Biochemist: An arginine stands out on the target's helix, surrounded by other charged side chains and facing the antibody's light chain. The target is a DUF2188 domain-containing protein, and the binder is an Fv.

The target sequence is: MGKNQHVTPHKDGGWQVKGENNLRATVRTSTQAEAIERAREIARRQESELFIHGKNGRIRERDSYGNDPYPPKG

The starting Fv is: VH: EVQLVESGGGLVKPGGSLKLSCAASGFTVSNYDMSWVRQSPEKRLEWVATIRKIGGLTYYPDSVKGRFTISRDNAKNTLYLQMSSLRSDDTAIYYCTREIQMKDKFGYWGQGTILTVSS VL: DIVVTQSPKFMSTSAGDRVSITCKARQDVYKDLNWYQQKPGQSPKLLIYRASRRATGVPDRFTGSGSGTDFTLTISSVQSEDVADYFCQQTLFSKHTFGAGTKLELK

Predicted starting complex, target first:
Amino acid sequence: MGKNQHVTPHKDGGWQVKGENNLRATVRTSTQAEAIERAREIARRQESELFIHGKNGRIRERDSYGNDPYPPKG
Amino acid sequence: EVQLVESGGGLVKPGGSLKLSCAASGFTVSNYDMSWVRQSPEKRLEWVATIRKIGGLTYYPDSVKGRFTISRDNAKNTLYLQMSSLRSDDTAIYYCTREIQMKDKFGYWGQGTILTVSS
Amino acid sequence: DIVVTQSPKFMSTSAGDRVSITCKARQDVYKDLNWYQQKPGQSPKLLIYRASRRATGVPDRFTGSGSGTDFTLTISSVQSEDVADYFCQQTLFSKHTFGAGTKLELK
Repeated sequence: MGKNQHVTPHKDGGWQVKGENNLRATVRTSTQAEAIERAREIARRQESELFIHGKNGRIRERDSYGNDPYPPKG
Repeated sequence: EVQLVESGGGLVKPGGSLKLSCAASGFTVSNYDMSWVRQSPEKRLEWVATIRKIGGLTYYPDSVKGRFTISRDNAKNTLYLQMSSLRSDDTAIYYCTREIQMKDKFGYWGQGTILTVSS
Repeated sequence: DIVVTQSPKFMSTSAGDRVSITCKARQDVYKDLNWYQQKPGQSPKLLIYRASRRATGVPDRFTGSGSGTDFTLTISSVQSEDVADYFCQQTLFSKHTFGAGTKLELK
């Protein structure tokens, strides 16, 4: 089981992908879409969760690729 | 019960435009990543568009990028594919699909709608 | 783009035989590979997702195996209703790609 991945705004503009509790971003991107795709790939390989944050830093979406029984409602 | 029903296919001349619809029931389309996949007369399957549940983010292969637009209308629970600058090699059956999530044990595909691009 | 090469293209076999169809991705797609069955006049039907997980209603004779780049769909005892086209699909990347398909027929 790998680290959960967070897609967050970067302080200097753009977006970043960061493993949970890591000090440094794994990937920095210009768009949220690109960051989400990179984070989704990482989270799927690690069977972990993906957290997508809004510009205010609050979590807006959560996707699970592990054994977490947290599917979206139908 | 989950259902996906495509419509809007037909005969179009090269350079033309057409909009496909996929009516969904038994689930809310905005809670899932949704896709269009086409199948050529030679039976080859090709993914052509995805709209992600988050932010309505959209993705396309190079073969259709700039010509096709996927969208959804959450009030109508309906997915769309707007196609323009159509070519003969866009001739295919177009399927609407719901992307499988980790908990899903069933893949959902519509029955397809036929687009023919011919002069 | 992630090229996915499927083989064989065509397979003729006898009822009760064990058959295997392979799918090779040009780069590592982890376990994110699906298998589909398509009978004439029908849309594709999901058989296996995440390389090895059987979809609901799929008989036990269908099994998927592999990870990374090499994947196999095995039918342990082919039945007459298994005559169909079979396709694999990688889904690790958002630009999903399908194999070219395998046509299974009975002798």

How should I read the results?

Structural biologist: All the structures and binding effects here are computed, and none is measured. Numbering is sequential along each chain. H: and L: mark the heavy and light chains, while target residues, such as your arginine, Arg44, have no prefix. Each step is compared with the baseline, the best design so far.

Biochemist: What does L: tyrosine 30 to leucine do?

Structural biologist: In CDR-L1, L:Tyr30 lies against Arg44, Arg45 and Glu47 and hydrogen bonds to the glutamate. Leucine ranks far worse, so the baseline stays. The variant has no reliable binding geometry, but I suspect a branched hydrocarbon is a poor match for this charged patch.

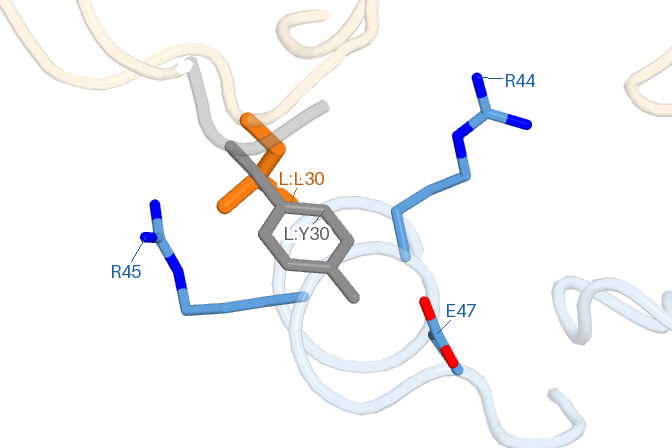
L: tyrosine 30 to leucine beside Arg44, Arg45 and Glu47, with the old side chain gray, the new one orange and target residues blue. Dashes in these pictures mark polar contacts in a single prediction; the discussion ignores those that don't recur across predictions.

Biochemist: And L: phenylalanine 93 to isoleucine?

Structural biologist: This CDR-L3 ring rests on Glu41. The predicted effect is negative, and phenylalanine remains. Where isoleucine sits is uncertain, though a flat ring may cover the glutamate's methylene groups better than a smaller, branched side chain.

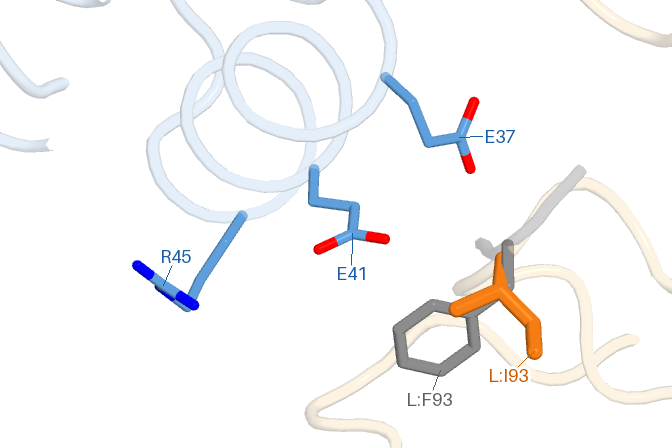
L: phenylalanine 93 to isoleucine near Glu37, Glu41 and Arg45.

Biochemist: What about L: tyrosine 30 to phenylalanine?

Structural biologist: That keeps the ring and removes the hydroxyl that bonds to Glu47. It ranks worse and is dropped. No dependable structure emerges, but the comparison suggests the hydroxyl contributes in the starting interface.

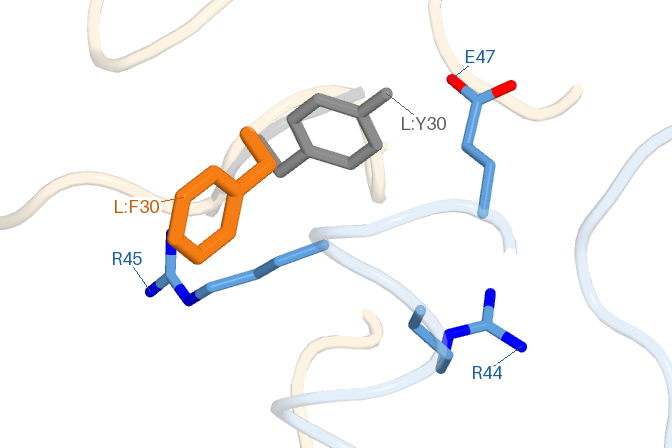
L: tyrosine 30 to phenylalanine, overlaid on the earlier pose, with Arg44, Arg45 and Glu47.

Biochemist: How do H: lysine 53 to tryptophan and H: lysine 103 to tyrosine fare together?

Structural biologist: H:Lys53, in CDR-H2, touches Glu61 and forms a salt bridge with Asp63. H:Lys103, in CDR-H3, only grazes Pro69. The pair is predicted to be harmful, so both lysines stay. The new contacts are unclear. Losing positive charge near an acidic strand could explain it, but neither mutation is isolated.

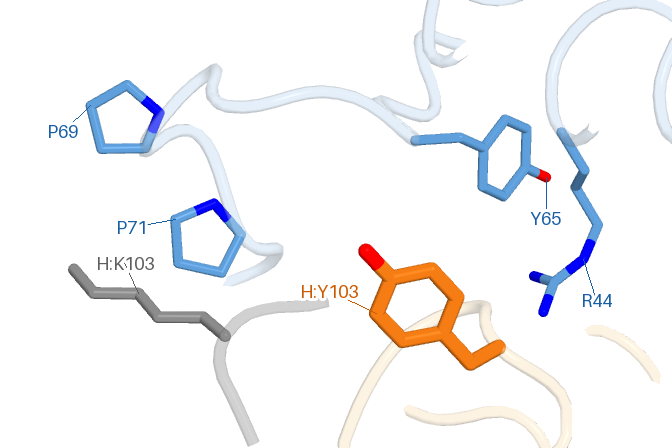
H: lysine 103 to tyrosine, overlaid on the earlier pose, with Arg44, Tyr65, Pro69 and Pro71.

Biochemist: What happens with L: tyrosine 30 to glutamate?

Structural biologist: An acid replaces the ring lying against Arg44, Arg45 and Glu47. It ranks worse and is set aside. Its placement is unresolved, though repulsion from Glu47 might offset any attraction to the arginines.

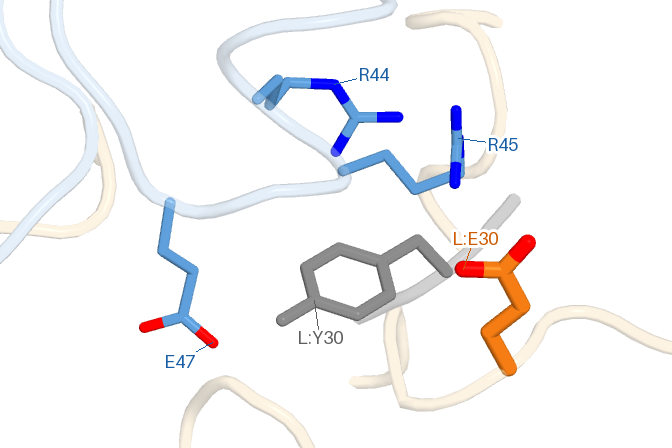
L: tyrosine 30 to glutamate among Arg44, Arg45 and Glu47.

Biochemist: And H: arginine 52 to tyrosine with H: isoleucine 54 to threonine?

Structural biologist: Both are in CDR-H2. H:Arg52 pairs with Glu37 but also presses against the like-charged Arg40, while H:Ile54 contacts Ile52 and Glu61. The predicted effect is strongly negative, leaving the baseline unchanged. Threonine may give up useful hydrophobic contact, but with two mutations and no trustworthy structure, that is tentative.

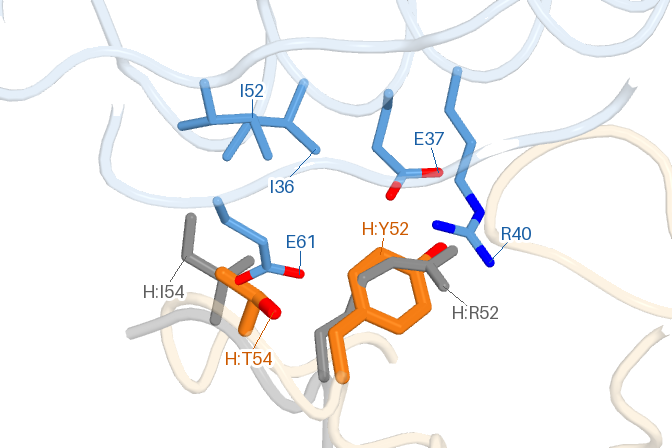
H: arginine 52 to tyrosine and H: isoleucine 54 to threonine, overlaid on the earlier pose, with Glu37, Arg40, Ile52 and Glu61.

Biochemist: And H: arginine 52 to tyrosine with H: glutamine 101 to lysine?

Structural biologist: H:Arg52 again starts against Glu37 and Arg40, and H:Gln101, in CDR-H3, has no lasting target contact. This pair ranks better and becomes the baseline. H:Tyr52 lies on Arg40 and hydrogen bonds to it. H:Lys101 makes a salt bridge to Asp63 and a hydrogen bond to the Ser64 backbone.

Elsewhere, L:Arg53 pairs with Glu47 and the L:Thr91 backbone bonds to Arg44, while L:Asp28 lets go of Arg45 and L:Tyr30 leaves Arg44. Relieved repulsion and the added charge pair may both help. The previous step's loss now points toward threonine, unless the lysine is compensating for tyrosine.

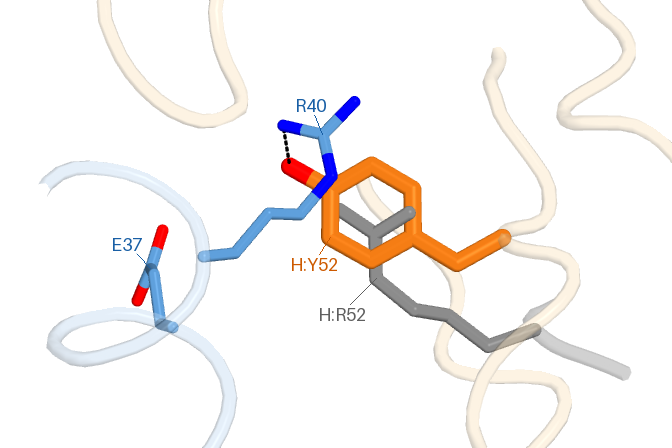
H: arginine 52 to tyrosine beside Glu37 and Arg40.

Biochemist: What does H: lysine 53 to threonine do?

Structural biologist: In this baseline, the lysine forms a salt bridge with Asp63 and bonds to the Arg62 backbone. Threonine ranks far worse and is discarded. It just brushes Glu61, and H:Lys101 loses its bond to Ser64. The position probably needs both reach and positive charge.

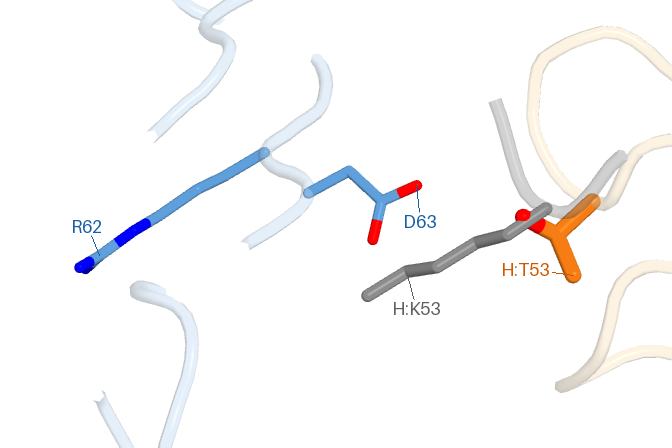
H: lysine 53 to threonine near Arg62 and Asp63.

Biochemist: How about H: isoleucine 54 to methionine plus H: lysine 101 to threonine?

Structural biologist: H:Ile54 nestles among Ile36, Ile52 and the strand from Glu61 to Asp63, while H:Lys101 holds Asp63 and Ser64. The combination is predicted to be very harmful, so neither is kept. The geometry is uncertain. A lost salt bridge, a more flexible hydrophobic side chain, or both could be responsible.

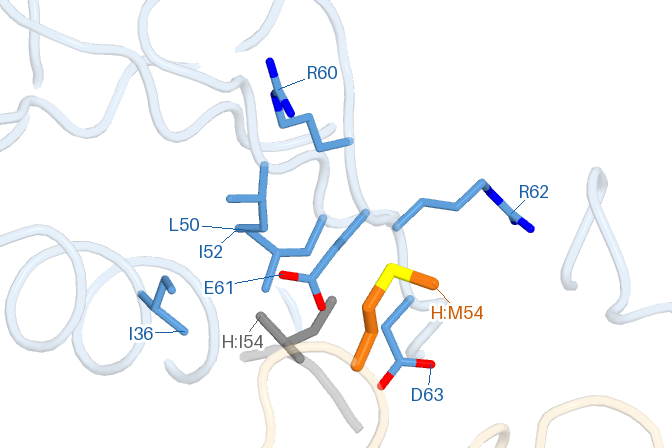
H: isoleucine 54 to methionine, overlaid on the earlier pose, with Ile36, Leu50, Ile52 and Arg60 through Asp63.

Biochemist: What comes of H: threonine 28 to asparagine, H: glycine 55 to phenylalanine and H: tyrosine 59 to arginine?

Structural biologist: H:Thr28, in CDR-H1, scarcely reaches Gly74. In CDR-H2, the H:Gly55 backbone bonds to Glu61, and H:Tyr59 leans on Glu37. The predicted effect is positive, and all three enter the baseline.

H:Phe55 covers Ile36, Ile52, Arg60 and Glu61, H:Arg59 adds a salt bridge to Glu37, and H:Asn28 stays peripheral. H:Tyr52 also gains a hydrogen bond to Glu37, and H:Ile54 reaches Leu50. Hydrophobic burial and charge pairing are plausible causes, though their shares cannot be separated.

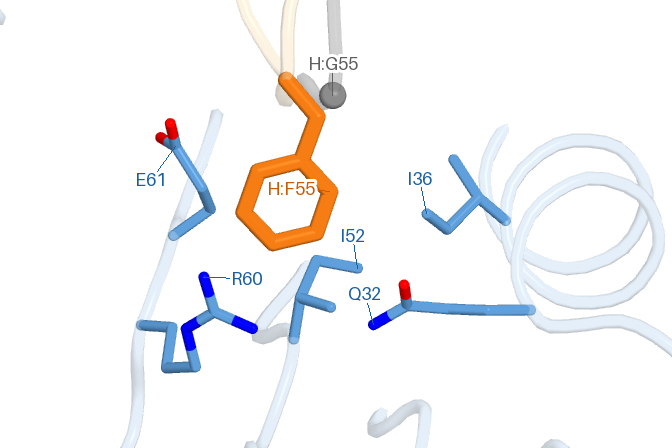
H: glycine 55 to phenylalanine with Gln32, Ile36, Ile52, Arg60 and Glu61.

Biochemist: And H: asparagine 31 to serine, H: phenylalanine 55 to tyrosine and L: tyrosine 30 to leucine?

Structural biologist: H:Asn31, in CDR-H1, touches Pro72 and bonds to the Lys73 backbone. H:Phe55 covers the isoleucine patch, and L:Tyr30 now rests on Arg45 and bonds to it. This ranks far worse, and the baseline holds. No credible arrangement is available to inspect. The leucine is unfavorable alone in the starting design, so the other two need not be at fault.

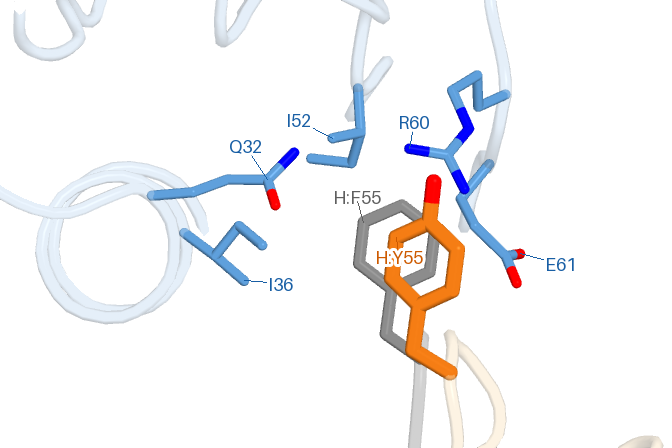
H: phenylalanine 55 to tyrosine, overlaid on the earlier pose, with Ile36, Ile52, Arg60 and Glu61.

Biochemist: What about H: tyrosine 52 to valine?

Structural biologist: The tyrosine lies along Arg40 and hydrogen bonds to both it and Glu37. The predicted effect is strongly negative, so tyrosine stays. Valine still touches Arg40 but makes neither bond, and H:Asn31 loses Pro72 and Lys73. Nonpolar contact alone seems insufficient between these opposite charges.

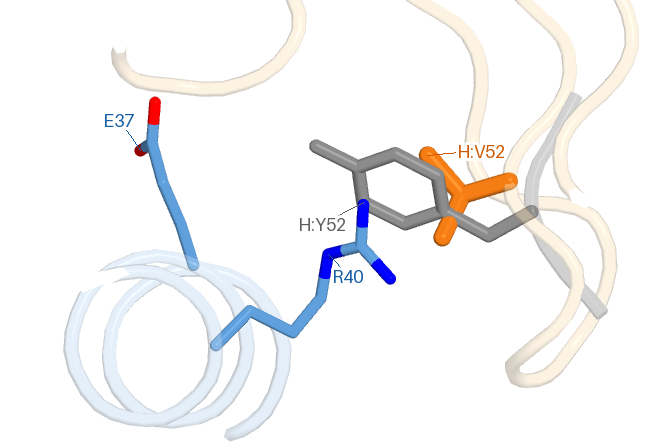
H: tyrosine 52 to valine beside Glu37 and Arg40.

Biochemist: And H: phenylalanine 55 to glutamine?

Structural biologist: The ring spans Ile36, Ile52, Arg60 and Glu61. Glutamine is predicted to be very harmful and is not adopted. Its contacts cannot be assigned with confidence, but a polar amide is presumably a poor cover for the isoleucines. This single mutation supports a role for the ring itself.

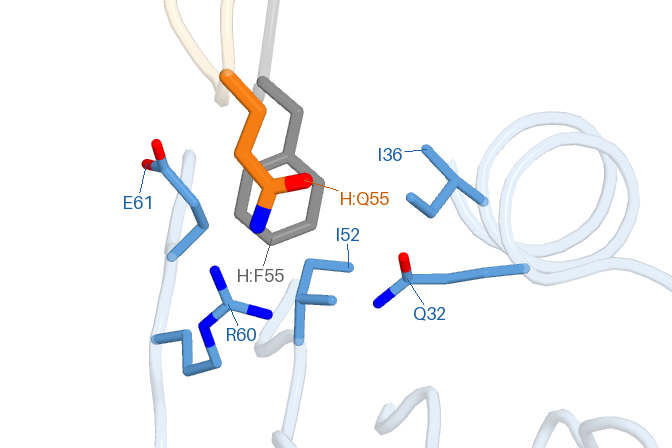
H: phenylalanine 55 to glutamine, overlaid on the earlier pose, with Ile36, Ile52, Arg60 and Glu61.

Biochemist: How does L: aspartate 32 to asparagine fare?

Structural biologist: L:Asp32, in CDR-L1, forms a salt bridge with Arg44. The amide ranks far worse, so the acid remains. Asparagine still hydrogen bonds to Arg44, but other contacts shift: H:Lys103 replaces H:Lys101 at Asp63, and L:Tyr30 loses its bond to Arg45. Since the side chains are so similar in size, charge is probably what matters.

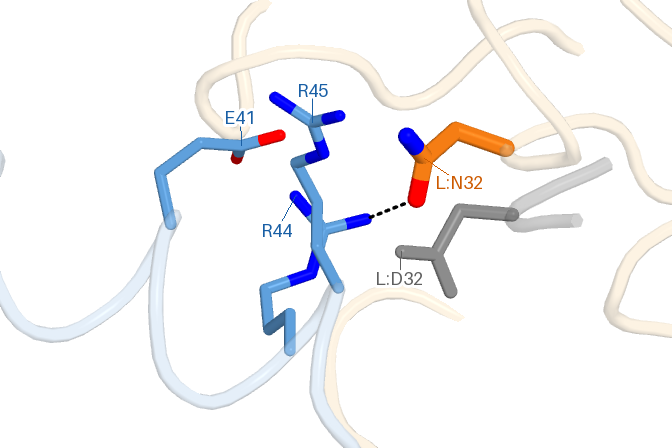
L: aspartate 32 to asparagine near Glu41, Arg44 and Arg45.

Biochemist: What about H: arginine 59 to lysine with L: tyrosine 30 to leucine?

Structural biologist: H:Arg59 pairs with Glu37, and L:Tyr30 engages Arg45. The predicted effect is strongly negative, and both are dropped. The structure is too uncertain to explain it. With that leucine present again, this step says little about lysine.

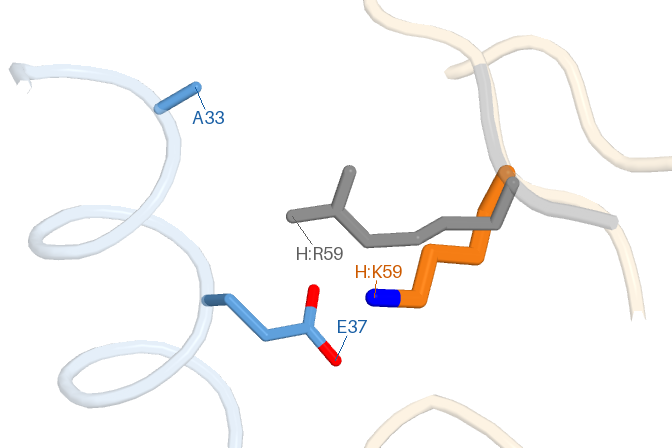
H: arginine 59 to lysine, overlaid on the earlier pose, with Ala33 and Glu37.

Biochemist: And H: methionine 102 to isoleucine?

Structural biologist: This CDR-H3 methionine contacts Glu47 and Gly66. Isoleucine is predicted to be helpful and joins the baseline. It keeps only the Glu47 contact, so the contacts do not explain the gain. A less flexible side chain might steady the loop, but that is conjecture.

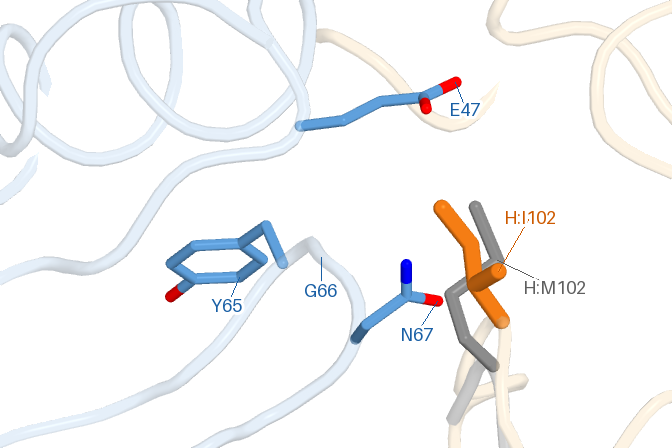
H: methionine 102 to isoleucine with Glu47, Tyr65, Gly66 and Asn67.

Biochemist: What does L: tyrosine 30 to glycine do?

Structural biologist: It removes the side chain that rests on Arg45 and hydrogen bonds to it. The design ranks better and becomes the baseline. Glycine hardly meets Arg45, but L:Asp28 regains its salt bridge and backbone hydrogen bond to that arginine.

Glycine may provide room or backbone freedom for this pairing, which leucine would not. Context may matter too: the earlier single mutations here come from the starting design, where tyrosine also contacts Arg44 and Glu47.

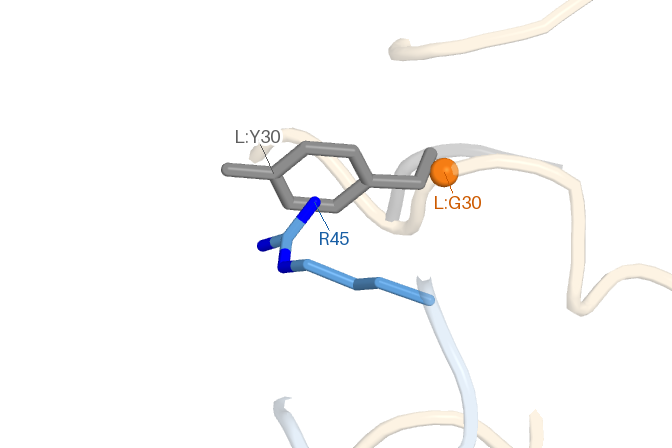
L: tyrosine 30 to glycine beside Arg45.

Biochemist: And H: lysine 53 to alanine, L: leucine 92 to tyrosine and L: phenylalanine 93 to aspartate?

Structural biologist: H:Lys53 now pairs with Glu61 and bonds to the Arg62 backbone. In CDR-L3, L:Leu92 touches Glu41 and Arg45, and L:Phe93 rests on Glu41. The set ranks far worse and is not kept. No reliable complex emerges, but it removes a salt bridge and may put an acid beside Glu41, either of which could hurt.

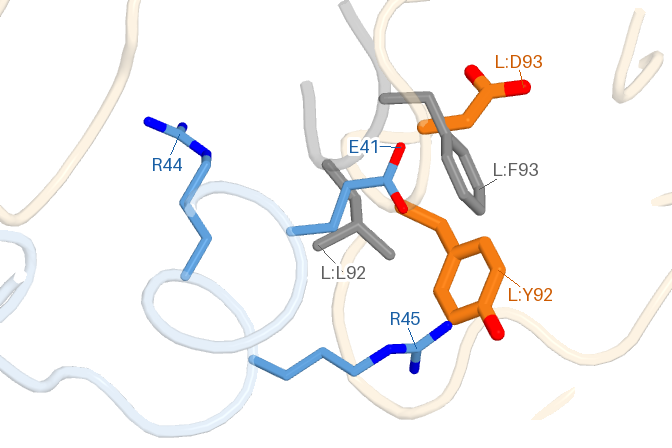
L: leucine 92 to tyrosine and L: phenylalanine 93 to aspartate, overlaid on the earlier pose, with Glu41, Arg44 and Arg45.

Biochemist: Which design is best overall?

Structural biologist: The one carrying H:Asn28, H:Tyr52, H:Phe55, H:Arg59, H:Lys101, H:Ile102 and L:Gly30. It ranks far better than the start, and its interface is confidently predicted.

Its sequence is: VH: EVQLVESGGGLVKPGGSLKLSCAASGFNVSNYDMSWVRQSPEKRLEWVATIYKIFGLTRYPDSVKGRFTISRDNAKNTLYLQMSSLRSDDTAIYYCTREIKIKDKFGYWGQGTILTVSS VL: DIVVTQSPKFMSTSAGDRVSITCKARQDVGKDLNWYQQKPGQSPKLLIYRASRRATGVPDRFTGSGSGTDFTLTISSVQSEDVADYFCQQTLFSKHTFGAGTKLELK

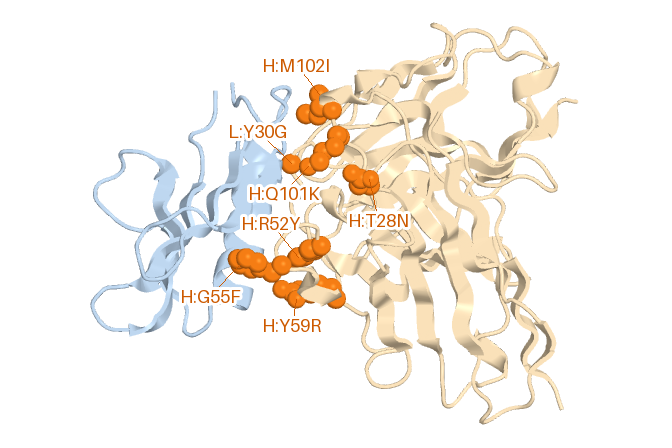
The whole final complex, with the target pale blue, the binder pale orange and side chains that differ from the start as orange spheres.

Biochemist: So what does this target want from a binder?

Structural biologist: The predictions favor a hydrophobic contact flanked by matched charges. H:Ile54 and the H:Phe55 ring cover the patch around Ile36 and Ile52. Long, positive H:Lys53 and H:Lys101 meet Glu61 and Asp63 on the strand. On the helix, H:Arg59 pairs with Glu37, while neutral H:Tyr52 bonds to Glu37 and lies on Arg40.

In the light chain, they favor acids facing the arginines: L:Asp32 for Arg44, and L:Asp28 for Arg45, with L:Gly30 nearby in the final setting. L:Leu92 and L:Phe93 cover Glu41, and L:Arg50, L:Arg53 and H:Ile102 surround Glu47.

They argue against neutralizing L:Asp32, making H:Lys53 short and uncharged, trading the H:Phe55 ring for an amide, or putting branched aliphatic side chains at H:52, L:30 or L:93.